Reshaping a nanobody against an XRE family transcriptional regulator

The surface our nanobody covers on its target, an XRE family transcriptional regulator, is largely helical: a hydrophobic patch bordered by charged side chains and loops. Every structure and binding change here comes from a computational model that assesses predicted interfaces, and none is measured.

Target sequence: MDSASELRERVKTMRRSAMAAALRNINLHVFKSKASAKQLSEYVADRLEVEPIEVRLWLIGEGVPESHVAGLLAVLNENSVWARHQLLPSERLAKAYEEDLYA

Starting nanobody, numbered sequentially along the chain: EVQLVESGGGLVQAGDSLRLSCTASGRISSNAFFAWFRQAPGKEREFVSVINLKEGGADYADSVRGRFSISADSAKNTVYLQMNSLKPEDTAVYYCAVINVYGGYSQSLNKDNVHWGQGTQVTVSS

This is the structural model for those sequences.
């Protein structure tokens, strides 16, 4: 696997982790960390007008798609302060993060 | 044309295990997901588990987490559901689905992306 492919895989991993963190944040602030995975996926799906399984696919795929990032930010920012780059980190940010980790 | 064949269902007692298989034929995207759903008589079809075929990441319904395990053989376009510690409430027709995703997950799901199998019956007696 070449360097560009490794960076793309790291970006996907970061986006998946960001999606998981976003769901934990929503669970904390909306449900006091008491929602089941089913309840949480249904809540987010209803707010974003997608199917609940799509939210689960984001968690095991490539994070929130660009078409839904604004909607997810709107939900998050009812109770928190999130920016686009926290959900969709760039390759440059991913590379910088890795260098800090191993420096 | 995508076709799915499920197998492995049957009648077992509470506490037993079963292993379901689902093999897809036809064109499957490199980013496909395989899912299991189930439907008991008179109830809505409910999500059981999903796996990313290429990368192996998986998710589960809360009711089966820790008891069921999904896995895939991408070379054979086959997904498996290992069902341990079966309970009478697991009784249902289990459906396999393949979800073809094109364009990096940017499109909403519709009937053109999702293909369903015919189902396999699982019956768990007390």
């Amino acid at each position: 696997m070449d360097s560009a492919s490794e960076l793309r895989e790291r970006v996907k991993t970061m986006r998946r982790s960001a999606m998981a963190a976003a769901l934990r944040n929503i669970n904390l602030h909306v449900f006091k960390s008491k929602a089941s995975a089913k309840q949480l996926s249904e809540y987010v799906a209803d707010r974003l007008e997608v199917e609940p399984i799509e939210v689960r696919l984001w968690l095991i795929g490539e994070g929130v798609p660009e078409s839904h990032v604004a909607g997810l930010l709107a939900v998050l920012n009812e109770n928190s302060v999130w920016a686009r780059h926290q959900l969709l980190p760039s390759e440059r940010l991913a590379k910088a993060y890795e260098e800090d980790l191993y420096a | 044309e995508v076709q799915l064949v499920e197998s492995g269902g049957g009648l077992v007692q509470a506490g037993d295990s079963l292993r379901l298989s689902c093999t897809a034929s036809g064109r499957i995207s490199s980013n496909a997901f395989f899912a299991w759903f189930r439907q008991a008589p008179g109830k809505e079809r409910e999500f059981v588990s999903v796996i990313n075929l290429k990368e192996g990441g998986a998710d589960y319904a809360d009711s089966v987490r820790g008891r069921f395990s999904i896995s895939a053989d991408s070379a054979k376009n086959t997904v498996y559901l290992q069902m341990n510690s079966l309970k009478p409430e697991d009784t249902a027709v289990y459906y396999c689905a393949v979800i073809n995703v094109y364009g990096g997950y940017s499109q909403s799901l519709n009937k053109d992306n999702v293909h369903w199998g015919q189902g396999t019956q699982v019956t768990v007696s007390s």

Binder F33, F47, V50 and I99 cover the patch formed by target I53, L57 and I60. Around it, binder D59 pairs with target R56, and binder L109 rests against target E54. Each candidate is made from the best design so far, the parent, and compared with it.

Are D59K, S108Y and L109F tolerated without loss of predicted affinity?

Result: No, predicted affinity falls sharply. The candidate has no reliable pose, so its contacts are unknown. Lysine replaces the CDR2 aspartate that pairs with target R56, plausibly turning attraction into repulsion, while CDR3 must also fit two new rings near target E54.

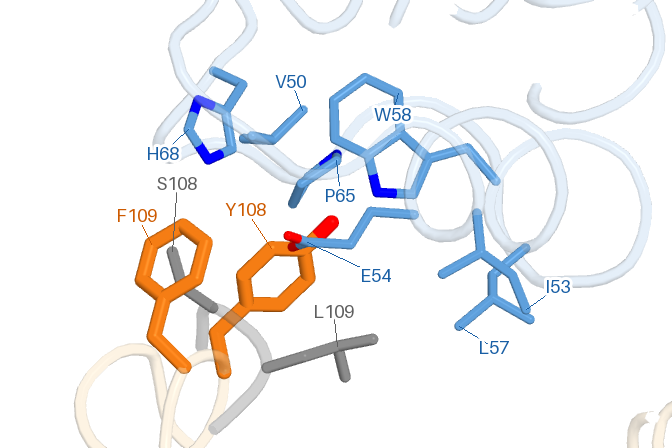
S108Y and L109F on the parent's pose near target I53, E54 and H68, with old side chains gray, new ones orange and target residues blue. In every panel, a dashed line is a polar contact in that particular model; a bond that most other predictions lack is treated as absent in the text.

Can you tell whether Y105E and S108Y damage the interface?

Result: Yes, modelled binding suffers badly, and no convincing complex emerges. Binder Y105 lies against target E62 in the parent, so glutamate could bring two negative charges together. The bulky tyrosine at binder 108 may also contribute.

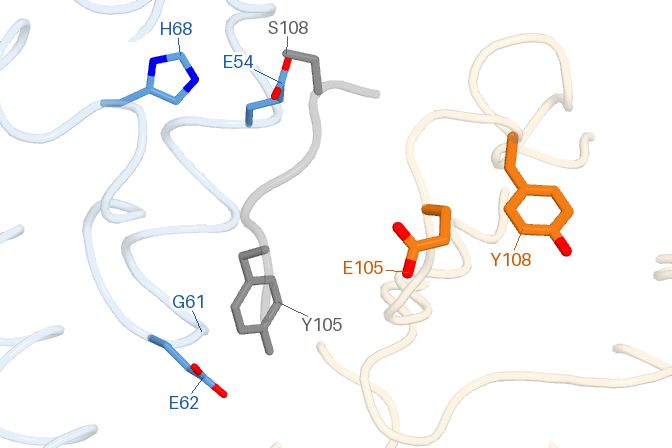
Y105E and S108Y on the parent's pose, near target E54, E62 and H68.

Do F33V and Y105F compromise recognition of the target?

Result: Yes, predicted recognition is severely compromised, with no dependable placement. In CDR1, F33 spans target L57, I60 and G61, a reach that valine probably cannot match. We cannot separate that loss from removal of the hydroxyl on binder Y105.

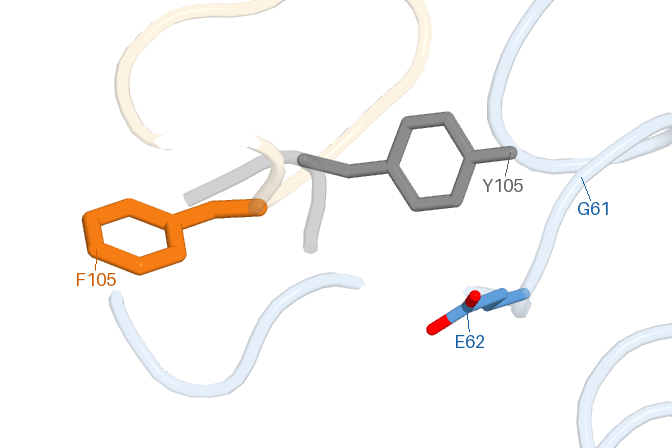
Y105F on the parent's pose, beside target G61 and E62.

Are G103P and Q107G tolerated without loss of modelled affinity?

Result: Yes, and modelled affinity even improves, making this the parent. Binder Q107 only grazes target E54, whereas G107 makes a backbone hydrogen bond to target H68. Binder Y105 leaves target E62 to hydrogen-bond with target E54, which also gains a bond from the binder's L109 backbone. Position 103 has no steady contact before or after. Rigid proline and flexible glycine may together help CDR3 settle differently.

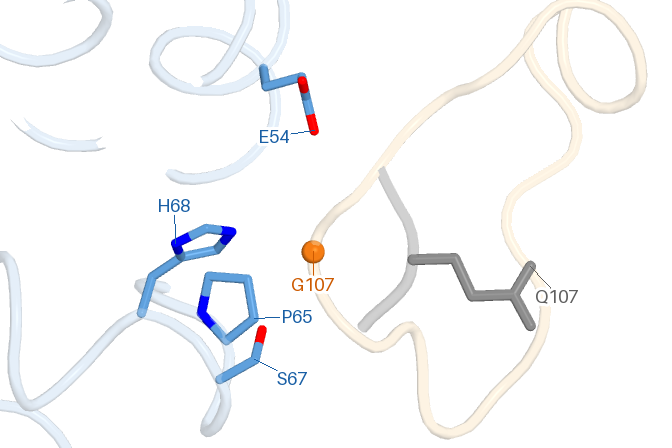
Q107G with target E54, P65, S67 and H68.

Would you say that N52S, E55D, G107L and S108R damage the interface?

Result: Yes, binding is predicted to suffer. The shorter binder S52 loses the hydrogen bond to the target's I60 backbone, and D55 keeps a salt bridge with target R16 but loses target K12. In CDR3, L107 gives up the bond to target H68, R108 finds no steady partner, and Y105 and S106 lose their hydrogen bonds.

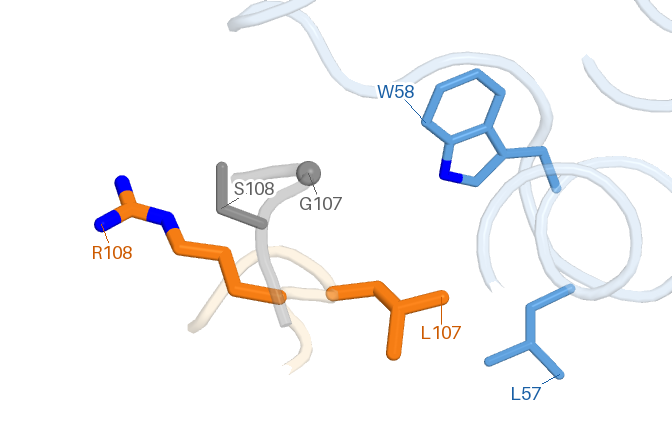
G107L and S108R near target L57 and W58, with the parent laid onto the new pose.

Do N31T, N52H and K54S compromise recognition?

Result: Yes, modelled recognition is far poorer. In the parent, binder N31 has no steady contact, N52 bonds to the target's I60 backbone, and K54 sits near the like charge of target K12. With no trustworthy new pose, the contacts cannot tell us which substitution matters.

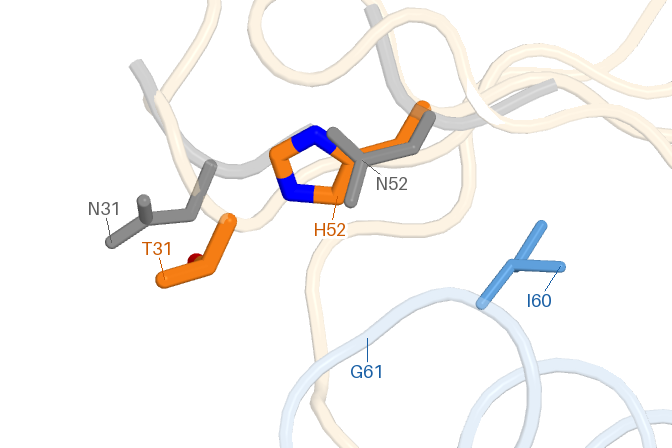
N52H and N31T on the parent's pose, with target I60 and G61.

Can the binder take G57K, A58K and D59I without losing predicted affinity?

Result: No, the predicted loss is large. Binder K57 now lies against target R16 and I60, K58 has no steady partner, and I59 touches target R56 and I60 but cannot form the old salt bridge. Framework F37 and F47 also lose contacts. The added packing apparently cannot compensate, even with a new salt bridge from binder K54 to target E9.

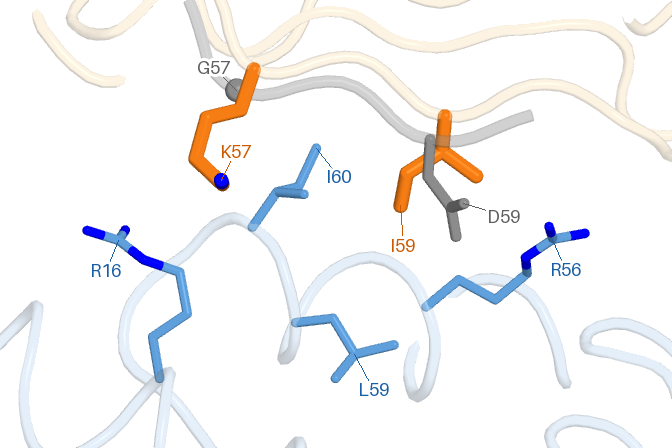
D59I and G57K with target R16, R56 and I60.

Can you tell whether S106D and L109Y harm the interface?

Result: Yes, computed binding suffers greatly, and the pose is uncertain. The parent uses the backbones of S106 and L109 to bond with target S67 and E54, respectively. An added negative charge and a large ring may disturb this close approach to an acidic surface.

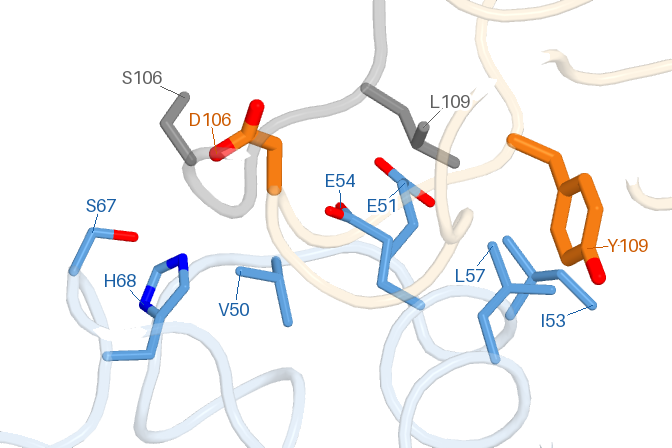
L109Y and S106D on the parent's pose, near target I53, E54 and S67.

Do N52H, E55S and G57N compromise recognition of the target?

Result: No, predicted recognition improves, and all three pass into the new parent. Binder H52 rests against target I60 without the old hydrogen bond, but binder N57 now bonds to that residue's backbone and packs against it, where glycine hardly reaches. Binder S55 gives up the salt bridges to target K12 and R16. A closer fit around target I60 seems to outweigh those charge pairs.

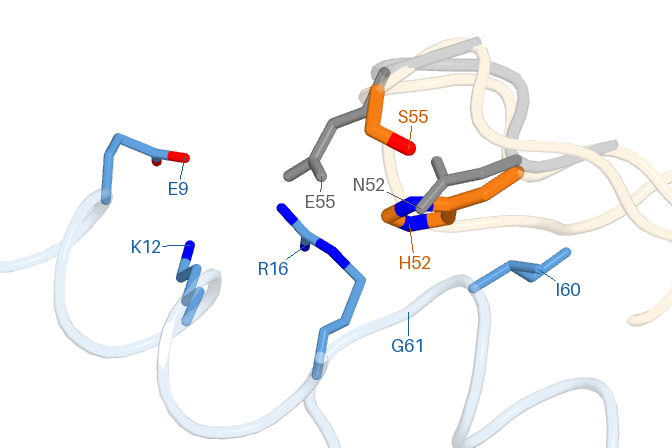
E55S and N52H with target K12, R16, I60 and G61.

Are I51P, N57D and G107K tolerated without loss of computed affinity?

Result: No, computed affinity drops steeply, leaving no reliable pose. Proline may distort the binder strand beside target I60, and aspartate lacks the amide with which binder N57 can donate a hydrogen bond. Lysine also adds bulk where binder G107 by now only skims target P65, H68 and their neighbours.

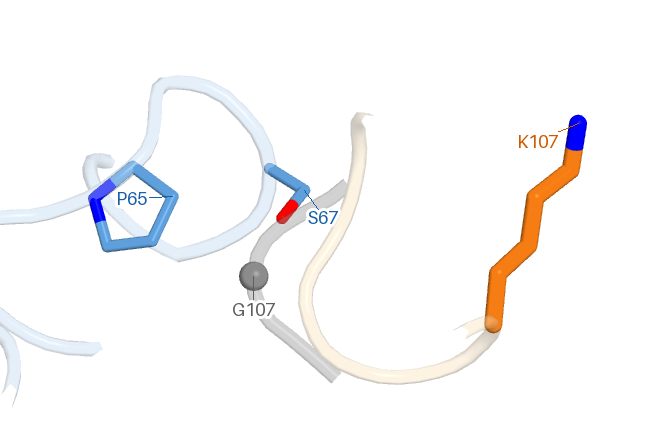
G107K on the parent's pose, beside target P65 and S67.

Would you expect S55A, D59R and L109E to damage the interface?

Result: Yes, predicted binding suffers heavily, and the complex cannot be placed with confidence. Binder S55 has little contact to lose. The other substitutions would put arginine beside target R56 and glutamate beside target E54, so repulsion is a reasonable inference at both sites.

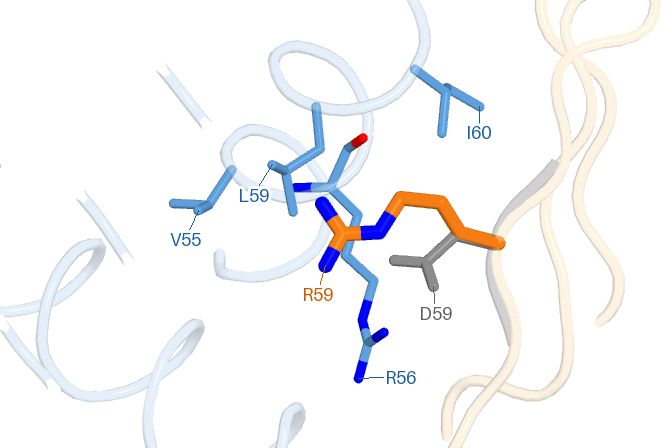
D59R on the parent's pose, with target R56, L59 and I60.

Do F33L, A58E and L109F compromise recognition?

Result: Yes, computed recognition is far worse, with no dependable pose. Binder A58 only brushes target I60, but F33 covers the hydrophobic patch and L109 fits against target E54. Both of those positions stay hydrophobic, so shape may matter, although the added charge could also be responsible.

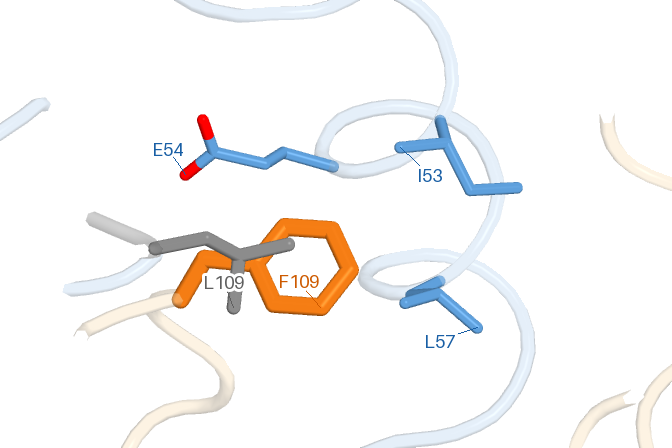
L109F with target I53, E54 and L57.

Are N31R and L109N tolerated without loss of predicted affinity?

Result: No, predicted affinity is much lower. Binder R31 turns a faint contact with target E62 into a salt bridge. However, binder N109 loses both packing and the backbone bond at target E54, and binder S106 lets go of target S67. Leucine may help hold this part of CDR3 in place.

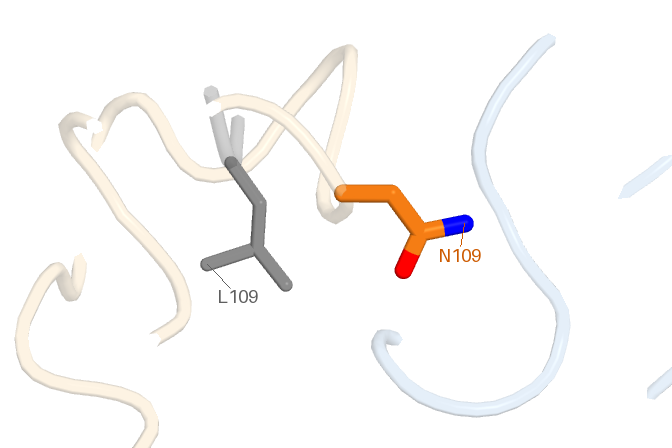
L109N with the parent laid onto the new pose and no target residue close enough to draw.

Can you tell whether N57S, S108R and V114I damage the interface?

Result: Yes, modelled binding suffers. Binder S57 still touches target I60 but loses the bond to its backbone, although binder H52 gains one. Binder R108 only grazes target E49 and E54, and position 114 stays out of steady contact. The shorter side chain at 57 is a plausible cause, but the contacts are inconclusive.

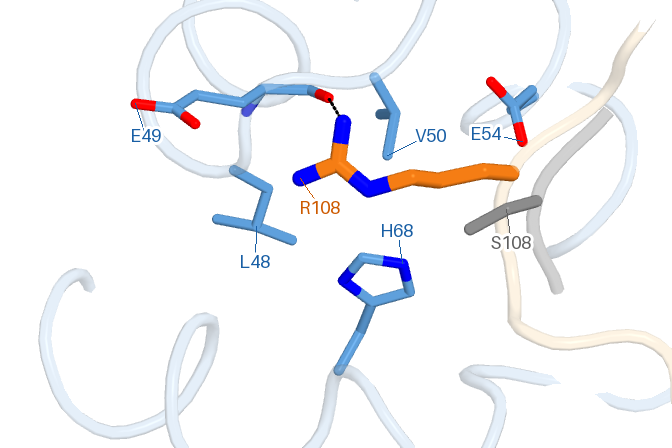
S108R with target E49, E54 and H68.

Do N57L and A58G compromise recognition of the target?

Result: Yes, predicted recognition deteriorates greatly. Binder L57 lies against target R16 and I60, but its side chain cannot hydrogen-bond. Binder G58 just brushes target I60, as alanine does, and may loosen the backbone. The pose shifts, and binder V50 loses target I53.

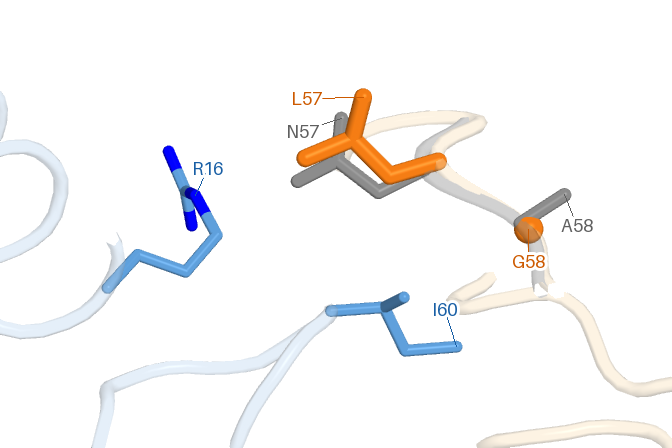
N57L and A58G with target R16 and I60.

Can V50I, G107D and L109F be accepted without loss of modelled affinity?

Result: No, modelled affinity falls a long way. Binder I50 adds contact with target L57, and binder F109 spreads across target I53, E54 and L57. Yet the backbone bond to target E54 disappears, and binder D107 loses glycine's light contacts. Extra hydrophobic contact may be a poor trade for a closely seated CDR3.

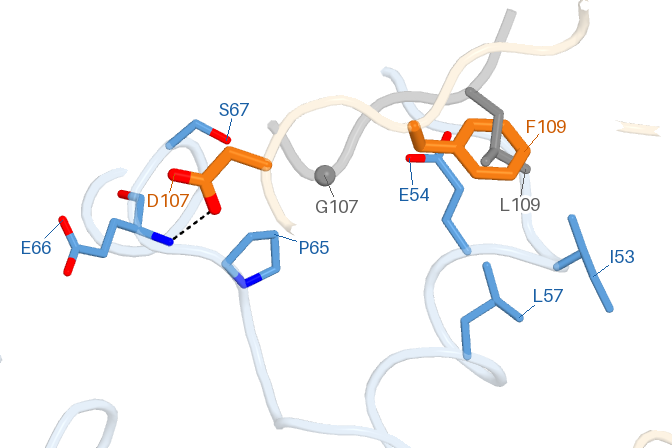
L109F and G107D with target I53, E54, L57 and S67.

Would you say that F33N and L109R harm the interface?

Result: Yes, binding is predicted to suffer severely. Binder N33 keeps target L57 but no longer covers target I60 and G61. Binder R109 has no steady contact, despite a charge that could suit target E54, and binder S106 loses its bond to target S67. Both CDR1 and CDR3 appear to lose their grip.

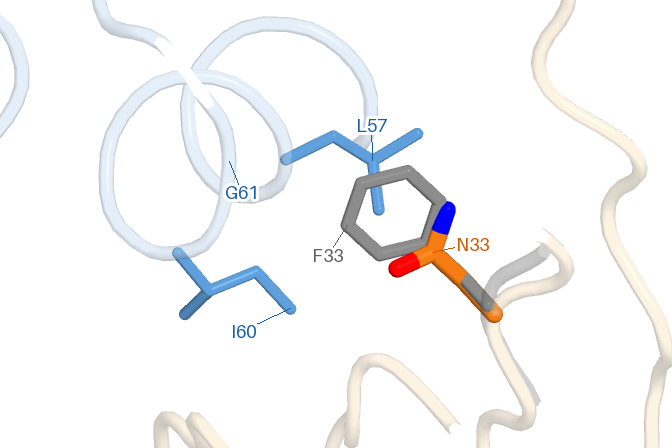
F33N with target L57, I60 and G61.

Do L53W, K54S, Y102P and S108R compromise recognition?

Result: No, predicted recognition improves, and all four are kept. Where serine only skims target E54 and H68, binder R108 packs against target E49 and bonds to its backbone. Binder Y105 gains contact with target P65, and K54S removes a positive charge near target K12. Binder positions 53 and 102 have no steady contact before or after, but may shape their loops. Since S108R also appears in two poorer candidates, any benefit may depend on its company.

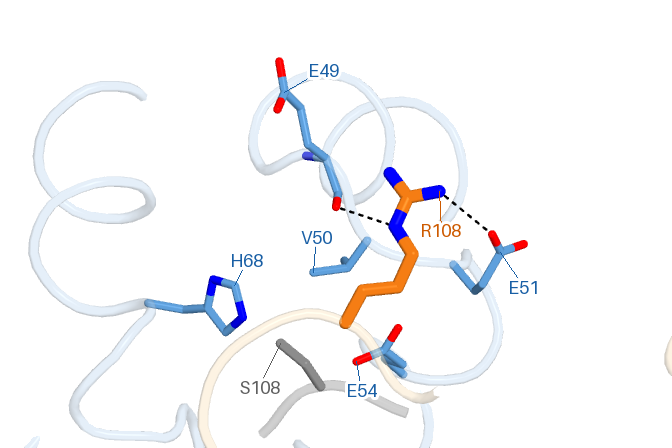
S108R with target E49, E51, E54 and H68.

That candidate is the best overall, with a confidently modelled interface and far better predicted binding than the start. It carries N52H, L53W, K54S, E55S, G57N, Y102P, G103P, Q107G and S108R.

Final sequence: EVQLVESGGGLVQAGDSLRLSCTASGRISSNAFFAWFRQAPGKEREFVSVIHWSSGNADYADSVRGRFSISADSAKNTVYLQMNSLKPEDTAVYYCAVINVPPGYSGRLNKDNVHWGQGTQVTVSS

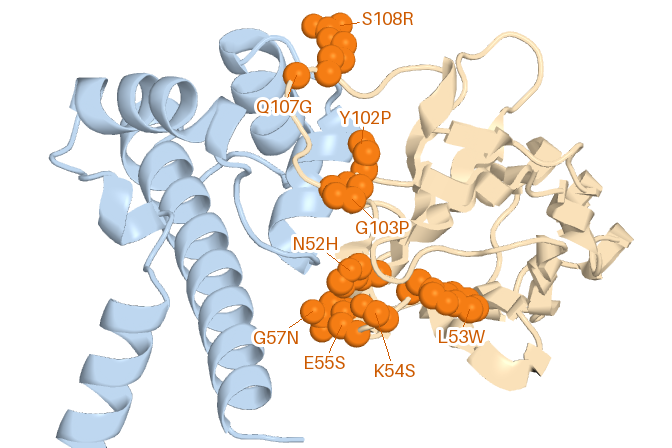
The whole final complex, with the target pale blue, the binder pale orange and side chains that differ from the start as orange spheres.

So what does this target want? Because substitutions always come in groups, each preference is an inference. The predictions favor hydrophobic cover for target I53, L57 and I60, supplied by an aromatic F33 together with binder F37, F47, V50 and I99. Beside it, they favor an acidic binder D59 facing target R56, and an amide at binder 57 bonding to the target's I60 backbone, with H52 alongside. Framework Y60 and D62 add hydrogen bonds to target R56 and to target S36 through K38, respectively.

In CDR3, the predictions favor glycine at 107 and leucine at 109, whose backbone bonds to target E54. In the proline-containing loop, binder Y105 meets target P65 and R108 reaches target E49. They disfavor candidates that shrink binder F33, remove the acid at 59, add bulk at 107, or exchange L109 for an aromatic, polar or charged residue, even when new contacts appear in return.